Designing a minibinder for a Clostridium phage integrase domain

The binder covers a mostly helical surface on a phage integrase SAM-like domain-containing protein from Clostridium. Methionine and tyrosine side chains lie there among polar groups and lysines, and the 94-residue minibinder lays a sheet of strands across them. Every structure and binding effect described here comes from computation, not measurement.

Target sequence: MNIWVLLKKFSEIYLEYESLYREKNTIEMKEYSLKKFKILNDMLLKDISNLDIQKCIDIMIKDGLSKQTIKNYLSMLKAMFNSAINQFNIITSNPVNNIKLPEDKGLKEKKALTQAQFQHLLDNRGLLNLITLLAL

Starting binder sequence: MLSRRELIRRVRERAAEIADEYGYSVAIENDEDVIVVHYSNADDDGFMSYLKIIEEDGSISVSVDVYATDDNPEIERLAERVKRIFEEIAREAS

Predicted structure:
């Protein structure tokens, strides 16, 4: 594999490789998840740093994605970079490292609020994730 | 056979029930032909369920998968239970 490969191209190669070992629905889920990092698509795989990844994460935070949502997508990206090291020998270190995630603001309070308020105050605006689920 | 609207409604209802039953928070992404549900507990651990809606010849089929980010057997077991629940909904939609 040429070390001068763009992220976009490597993601295609990675998903094709994974399709030998994974169910089709798993590949579709991986593809959907990796598209969250599409602003990096035109960078060489070897040139992507943790700071470039943090930029993607910062955008997700601004878009209102929760910590767990971001963790899920970041984990999918990390697996791809691990493959770039272990199966393809394109890079030597995984740039998905030391990434700052948002604090789920008042998760302890949100959970306590969710339990008590869900029982009593289903339409309260203070429960964004649950309000979105229930409003629909 | 379920319509797309009814499928989305059923998924949202079951996600809400699962969140309430296990004390999880949920966030749902609904993007064209994909529904993704993200589940988190008080310890910032969790998983996601991924549903891809496929329309062919006037009928709907749904593919389902789950993914847990942490090496936590309890979360992995819950994720697999959720997968089976949504696979049942997927069968009703087809």
């Amino acid at each position: 594999m040429n070390i001068w490969v763009l992220l976009k191209k490597f993601s295609e190669i990675y998903l094709e490789y994974e399709s030998l070992y994974r169910e089709k629905n798993t590949i579709e889920m991986k593809e959907y998840s990796l598209k969250k990092f599409k602003i990096l698509n035109d960078m060489l795989l070897k040139d992507i740093s943790n700071l470039d990844i943090q930029k993607c994460i910062d955008i997700m935070i601004k878009d209102g994605l929760s910590k767990q949502t971001i963790k899920n997508y970041l984990s999918m990206l990390k697996a791809m970079f691990n493959s770039a090291i272990n199966q393809f020998n394109i890079i030597t270190s995984n740039p998905v490292n030391n990434i700052k995630l948002p604090e789920d603001k008042g998760l302890k309070e949100k959970k306590a609020l969710t339990q008590a308020q869900f029982q009593h105050l289903l339409d309260n605006r203070g429960l964004l994730n649950l309000i979105t689920l229930l409003a629909l | 056979m379920l319509s797309r609207r009814e499928l989305i409604r059923r998924v949202r209802e079951r996600a809400a029930e699962i969140a309430d039953e296990y004390g999880y928070s949920v966030a749902i992404e609904n993007d064209e032909d994909v529904i993704v549900v993200h589940y988190s507990n008080a310890d910032d651990d969790g998983f996601m369920s991924y549903l891809k809606i496929i329309e062919e010849d006037g009928s709907i089929s749904v593919s389902v998968d789950v993914y847990a980010t942490d090496d936590n057997p309890e979360i992995e077991r819950l994720a697999e239970r959720v997968k089976r629940i949504f696979e049942e909904i997927a069968r009703e939609a087809s």

All mutations are in the binder. Each variant is built on and compared with the reference, the best design so far.

What does D20->E do in the first helix, where the aspartate has no steady contact with the target? Predicted binding is essentially unchanged. The glutamate finds no lasting partner either, and the starting design remains the reference.

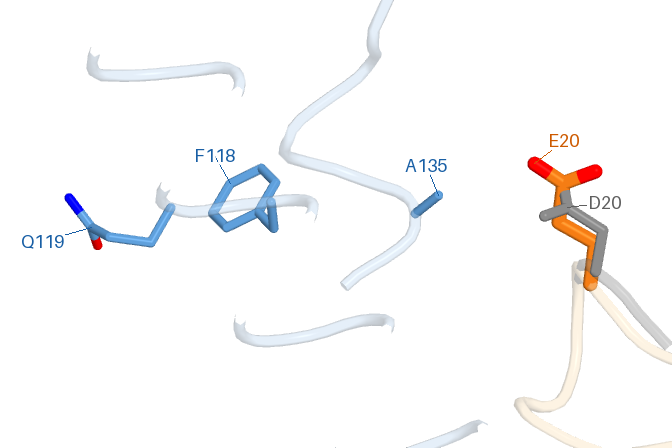
D20->E with target F118, Q119 and A135, showing the old side chain in gray, the new one in orange and target residues in blue. Dashes in these pictures mark polar contacts in a single prediction; the text follows the consensus of the predictions, so the two can differ.

On the fourth strand, D65 rests against target N25, T26 and M29 and hydrogen bonds to T26. How does D65->A fare? It outperforms the starting design in silico and becomes the reference. Alanine gives up T26 but still packs against N25 and M29. A methyl group probably suits the nonpolar methionine better than a carboxylate, which is costly to strip of water.

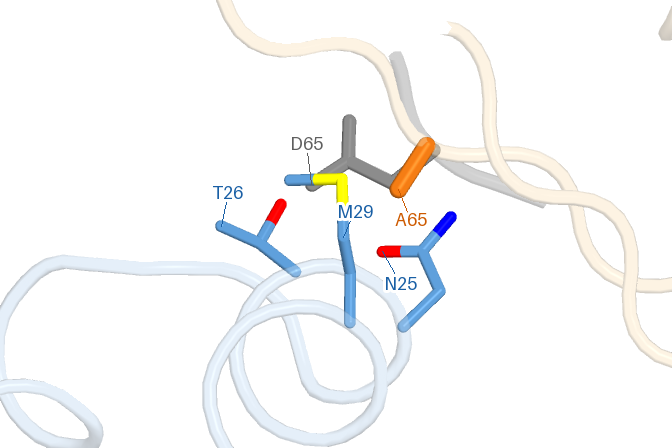
D65->A with target N25, T26 and M29.

Does R81->E matter, reversing a charge in the second helix that has no regular target partner? Predicted binding stays about level, and the reference stands. The glutamate also makes no steady contact.

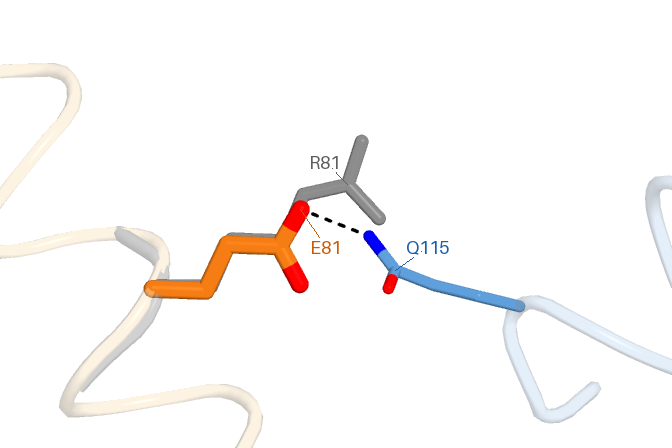
R81->E with target Q115, the old binder overlaid on the new pose.

What follows from A65->G, which removes the methyl group lying against target N25 and M29? Predicted binding is reduced, so alanine stays. Glycine only grazes those residues, and its flexibility may also loosen the strand.

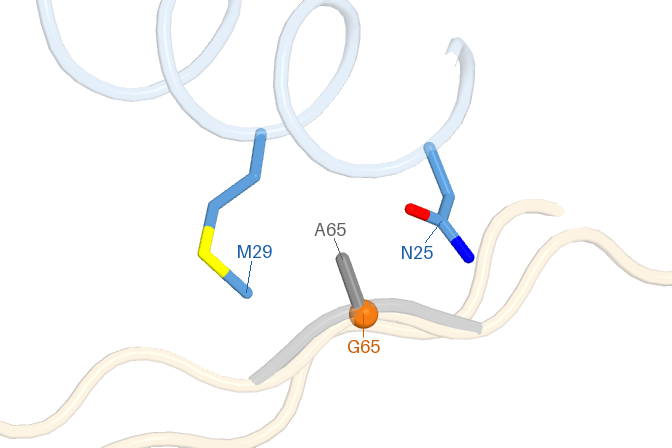
A65->G with target N25 and M29, the old binder overlaid on the new pose.

E29, on the first strand, forms a salt bridge with target K36, packs against target L65 and Y73, and hydrogen bonds to Y73. What is the effect of E29->K? The variant is a far poorer predicted binder. Lysine keeps none of these contacts, probably because a positive charge cannot pair with K36 or accept a hydrogen bond from the tyrosine.

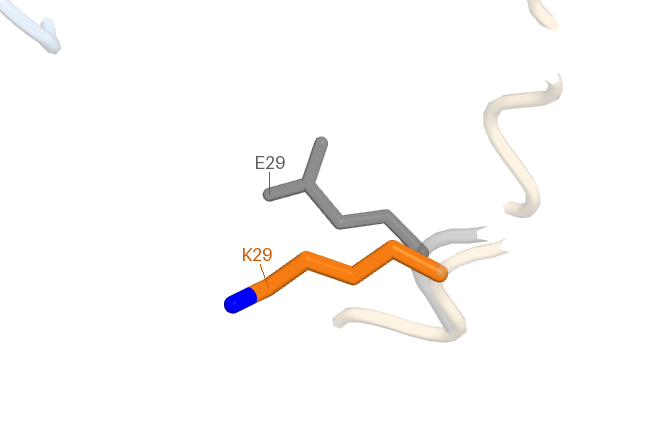
E29->K, the old binder overlaid on the new pose, with no target residue near enough to draw.

D20 has no steady partner, while H38 on the second strand lies against target T69 and Y73 and hydrogen bonds to N72. How does D20->E + H38->L compare? It underperforms badly in silico. E20 still lacks a partner, and leucine retains only target T69. Since D20->E alone was neutral, losing the histidine's polar ring is the likely cause.

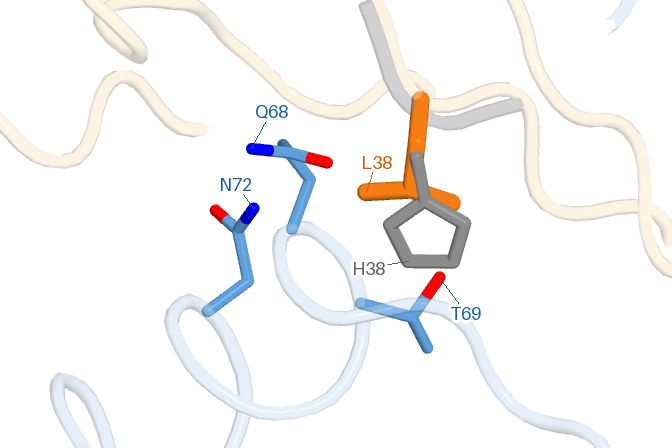
H38->L with target Q68, T69 and N72, the old binder overlaid on the new pose.

What about V34->Y + T69->Y, where the second-strand valine touches target Y32 and the loop threonine touches target N72 and S75? The pair is predicted to destabilize the complex greatly. Both tyrosines keep those neighbors, but binder Y67 no longer packs against S75. The large rings may disturb the fit, though neither can be blamed separately.

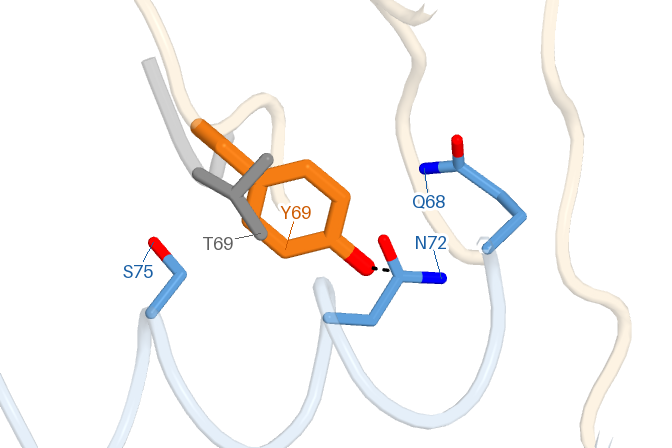
T69->Y with target Q68, N72 and S75.

How does A65->P behave at the spot where alanine meets target N25 and M29? It is expected to reduce affinity sharply, and the model cannot place the binder reliably. Proline lacks a backbone NH and fits strands poorly, so it may distort the stretch where binder V64 hydrogen bonds to N25.

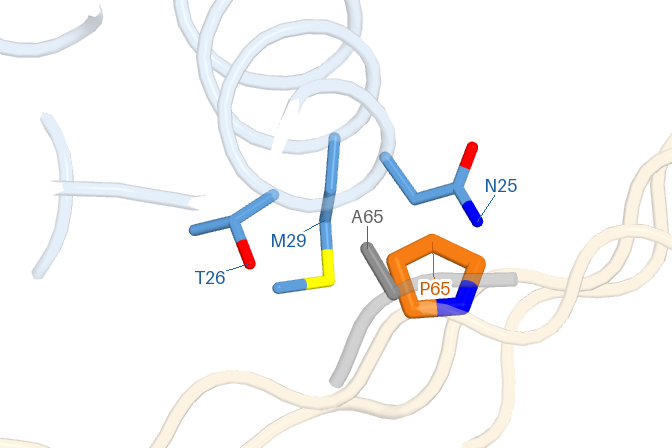
A65->P with target N25, T26 and M29.

E29->K + S40->N replaces the glutamate that engages target K36, L65 and Y73, along with a second-strand serine touching target Q68. What results? Predicted binding is greatly reduced. Asparagine keeps Q68 and adds a hydrogen bond to target D104, but the lysine sits near the like charge of K36. E29->K alone carried a large penalty, so it could account for this one.

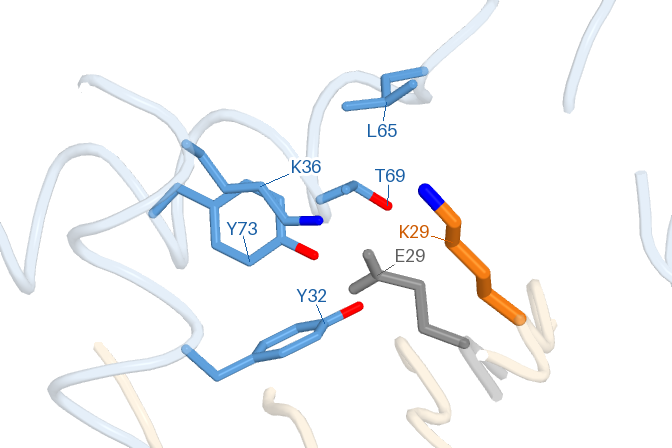
E29->K with target Y32, K36, L65, T69 and Y73.

The binder's A65 lies against target N25 and M29, and its T69 against target N72 and S75. Where does A65->I + T69->H lead? This is a much poorer predicted binder. Isoleucine keeps both neighbors, histidine keeps only S75, and the backbone hydrogen bond from binder V64 to N25 disappears. The bulkier isoleucine may push the strand away, but the two mutations are not separated.

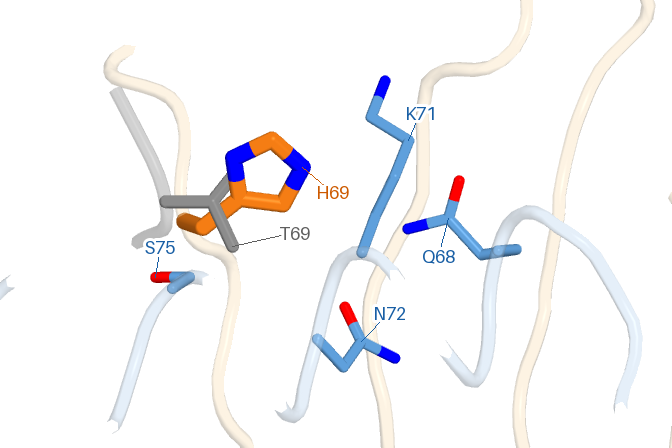
T69->H with target Q68, K71, N72 and S75.

What comes of A19->F + F47->L, changing a first-helix alanine with no steady contact and a third-strand phenylalanine that brushes target Q68 and N72? The variant underperforms in silico. F19 just reaches target L121, and L47 only skims N72. Binder M48 trades N72 for Y73, and binder Y67 loses its hydrogen bond to S75. Altered packing within the binder may be responsible, with neither mutation singled out.

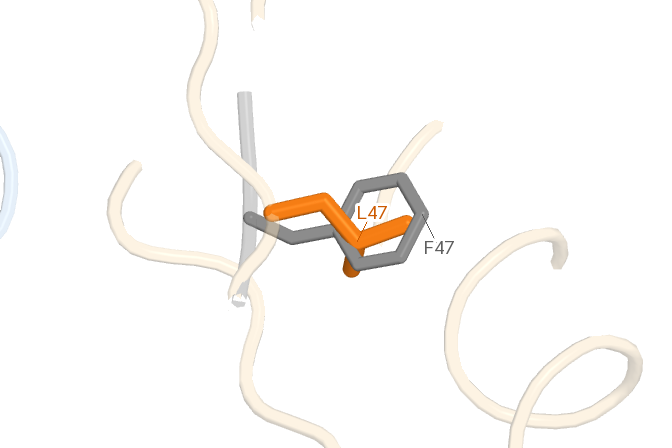
F47->L, the old binder overlaid on the new pose, with no target residue near enough to draw.

How does E29->R affect the position that pairs with target K36 and touches target L65 and Y73? It is expected to reduce affinity severely. Arginine loses those interactions and puts a positive charge near K36. Binder D31 picks up a salt bridge to K36, which apparently cannot make up the loss.

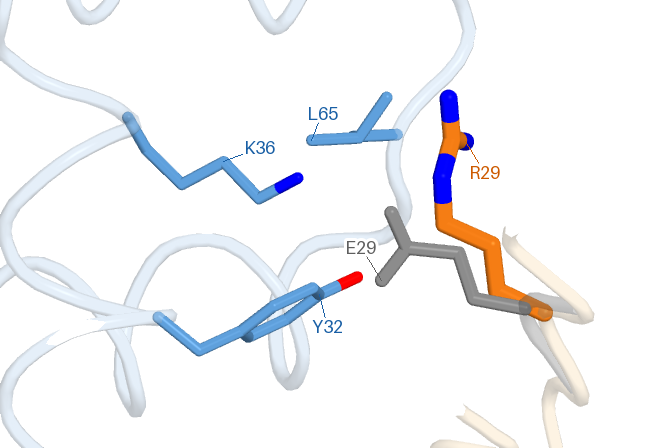
E29->R with target Y32, K36 and L65, the old binder overlaid on the new pose.

And T69->R, at the loop threonine resting on target N72 and S75? Predicted binding is improved, and this variant becomes the reference. Arginine keeps both neighbors, hydrogen bonds to N72 and packs against target K71, while binder M48 gains target Y73 and M76. These additions seem to outweigh the like charge of K71 and the loss of its salt bridge with binder D45. A flexible chain with a polar tip may fit here more easily than the rings tried in earlier pairs.

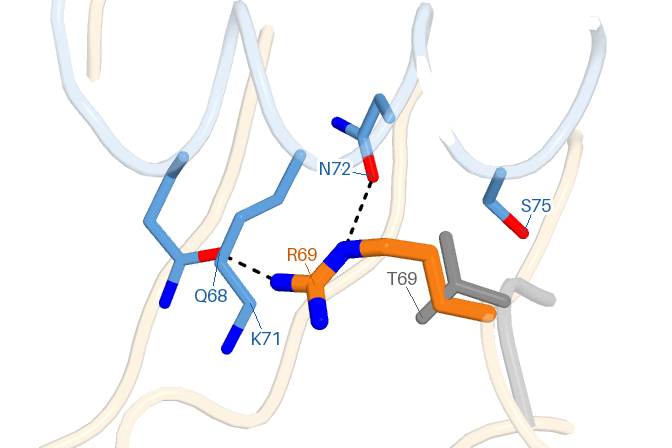
T69->R with target Q68, K71, N72 and S75.

With R69 in place, what does D20->E do to the still unpartnered aspartate position? Predicted binding is about the same, and the reference is retained. Glutamate again forms no lasting contact.

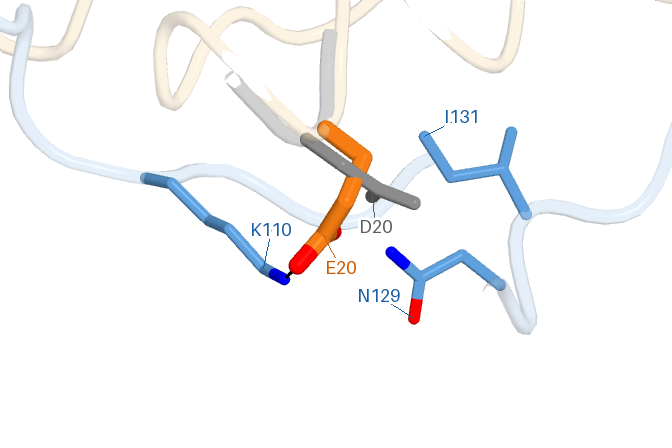
D20->E with target K110, N129 and I131, the old binder overlaid on the new pose.

On the fourth strand, V66 grazes target M29 and A68 has no steady contact. How does V66->T + A68->V perform? The pair is predicted to stabilize the complex and is carried into the reference. The direct contacts hardly explain this, since T66 still only grazes M29 and V68 has no partner. Elsewhere, binder S63 gains a hydrogen bond to target N25, and binder K83 loses a salt bridge with target E23. Threonine and valine both favor strands, so a better-set sheet is possible, but neither earns the credit alone.

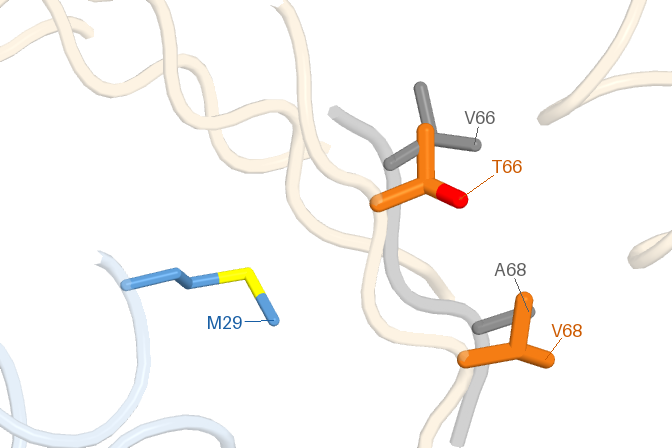
V66->T + A68->V with target M29, the old binder overlaid on the new pose.

What does A65->G do on this altered strand, where alanine still packs against target N25 and M29? It underperforms by a wide margin in silico. Glycine makes only faint contact with them, and the hydrogen bond from binder S63 to N25 is lost, although the salt bridge between binder K83 and target E23 returns. The methyl group again appears to help seat the strand.

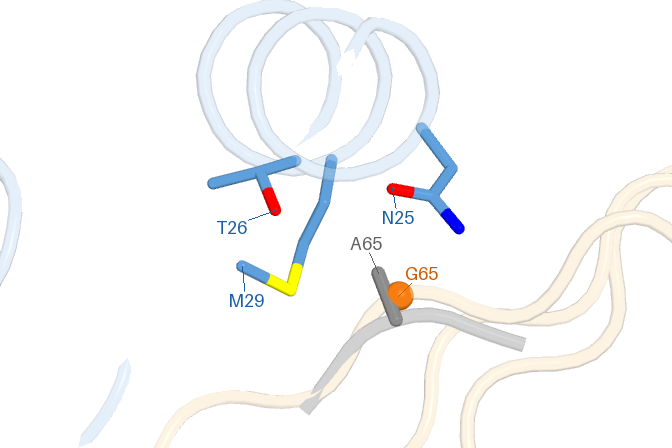
A65->G with target N25, T26 and M29.

What happens with E29->F, which puts an uncharged ring in place of the glutamate engaging target K36, L65 and Y73? Predicted binding is greatly reduced, and no dependable pose emerges. Phenylalanine can form neither the salt bridge nor the hydrogen bond, which suggests that this site needs the carboxylate itself.

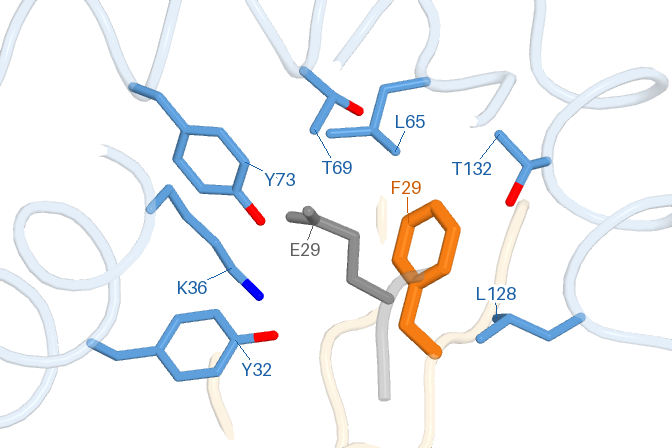
E29->F with target Y32, K36, L65, T69, Y73, L128 and T132.

The best design overall carries D65->A + V66->T + A68->V + T69->R. It is a far better predicted binder than the starting design, and its interface is modelled with confidence.

Final binder sequence: MLSRRELIRRVRERAAEIADEYGYSVAIENDEDVIVVHYSNADDDGFMSYLKIIEEDGSISVSVATYVRDDNPEIERLAERVKRIFEEIAREAS

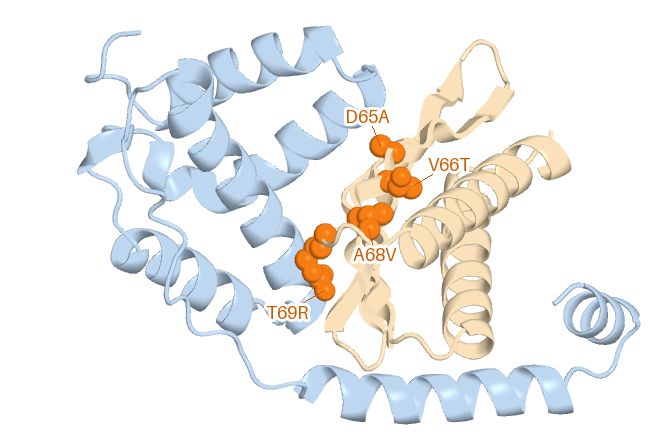
The whole final complex, with the target in pale blue, the binder in pale orange and the side chains that differ from the start as orange spheres.

On this target, the predictions favor a binder glutamate at 29 to meet target K36 and Y73, and a histidine at 38 to pack against target T69 and Y73 while hydrogen bonding to N72. Position 65 does best with a small nonpolar alanine against target N25 and M29, and position 69 with an arginine reaching target N72 and S75. T66 and V68 are favored as a pair. Binder V34, V36, M48, Y50 and Y67 together cover target M29, Y32, Y73 and M76, though none was mutated alone.

The predictions argue against positive or aromatic residues at 29, against glycine, proline or aspartate at 65, and probably against leucine at 38. Larger side chains at 34 and 65 and rings at 69 are suspect, but were seen only in pairs. The mutations tried at 20 and 81, away from the interface, make little predicted difference.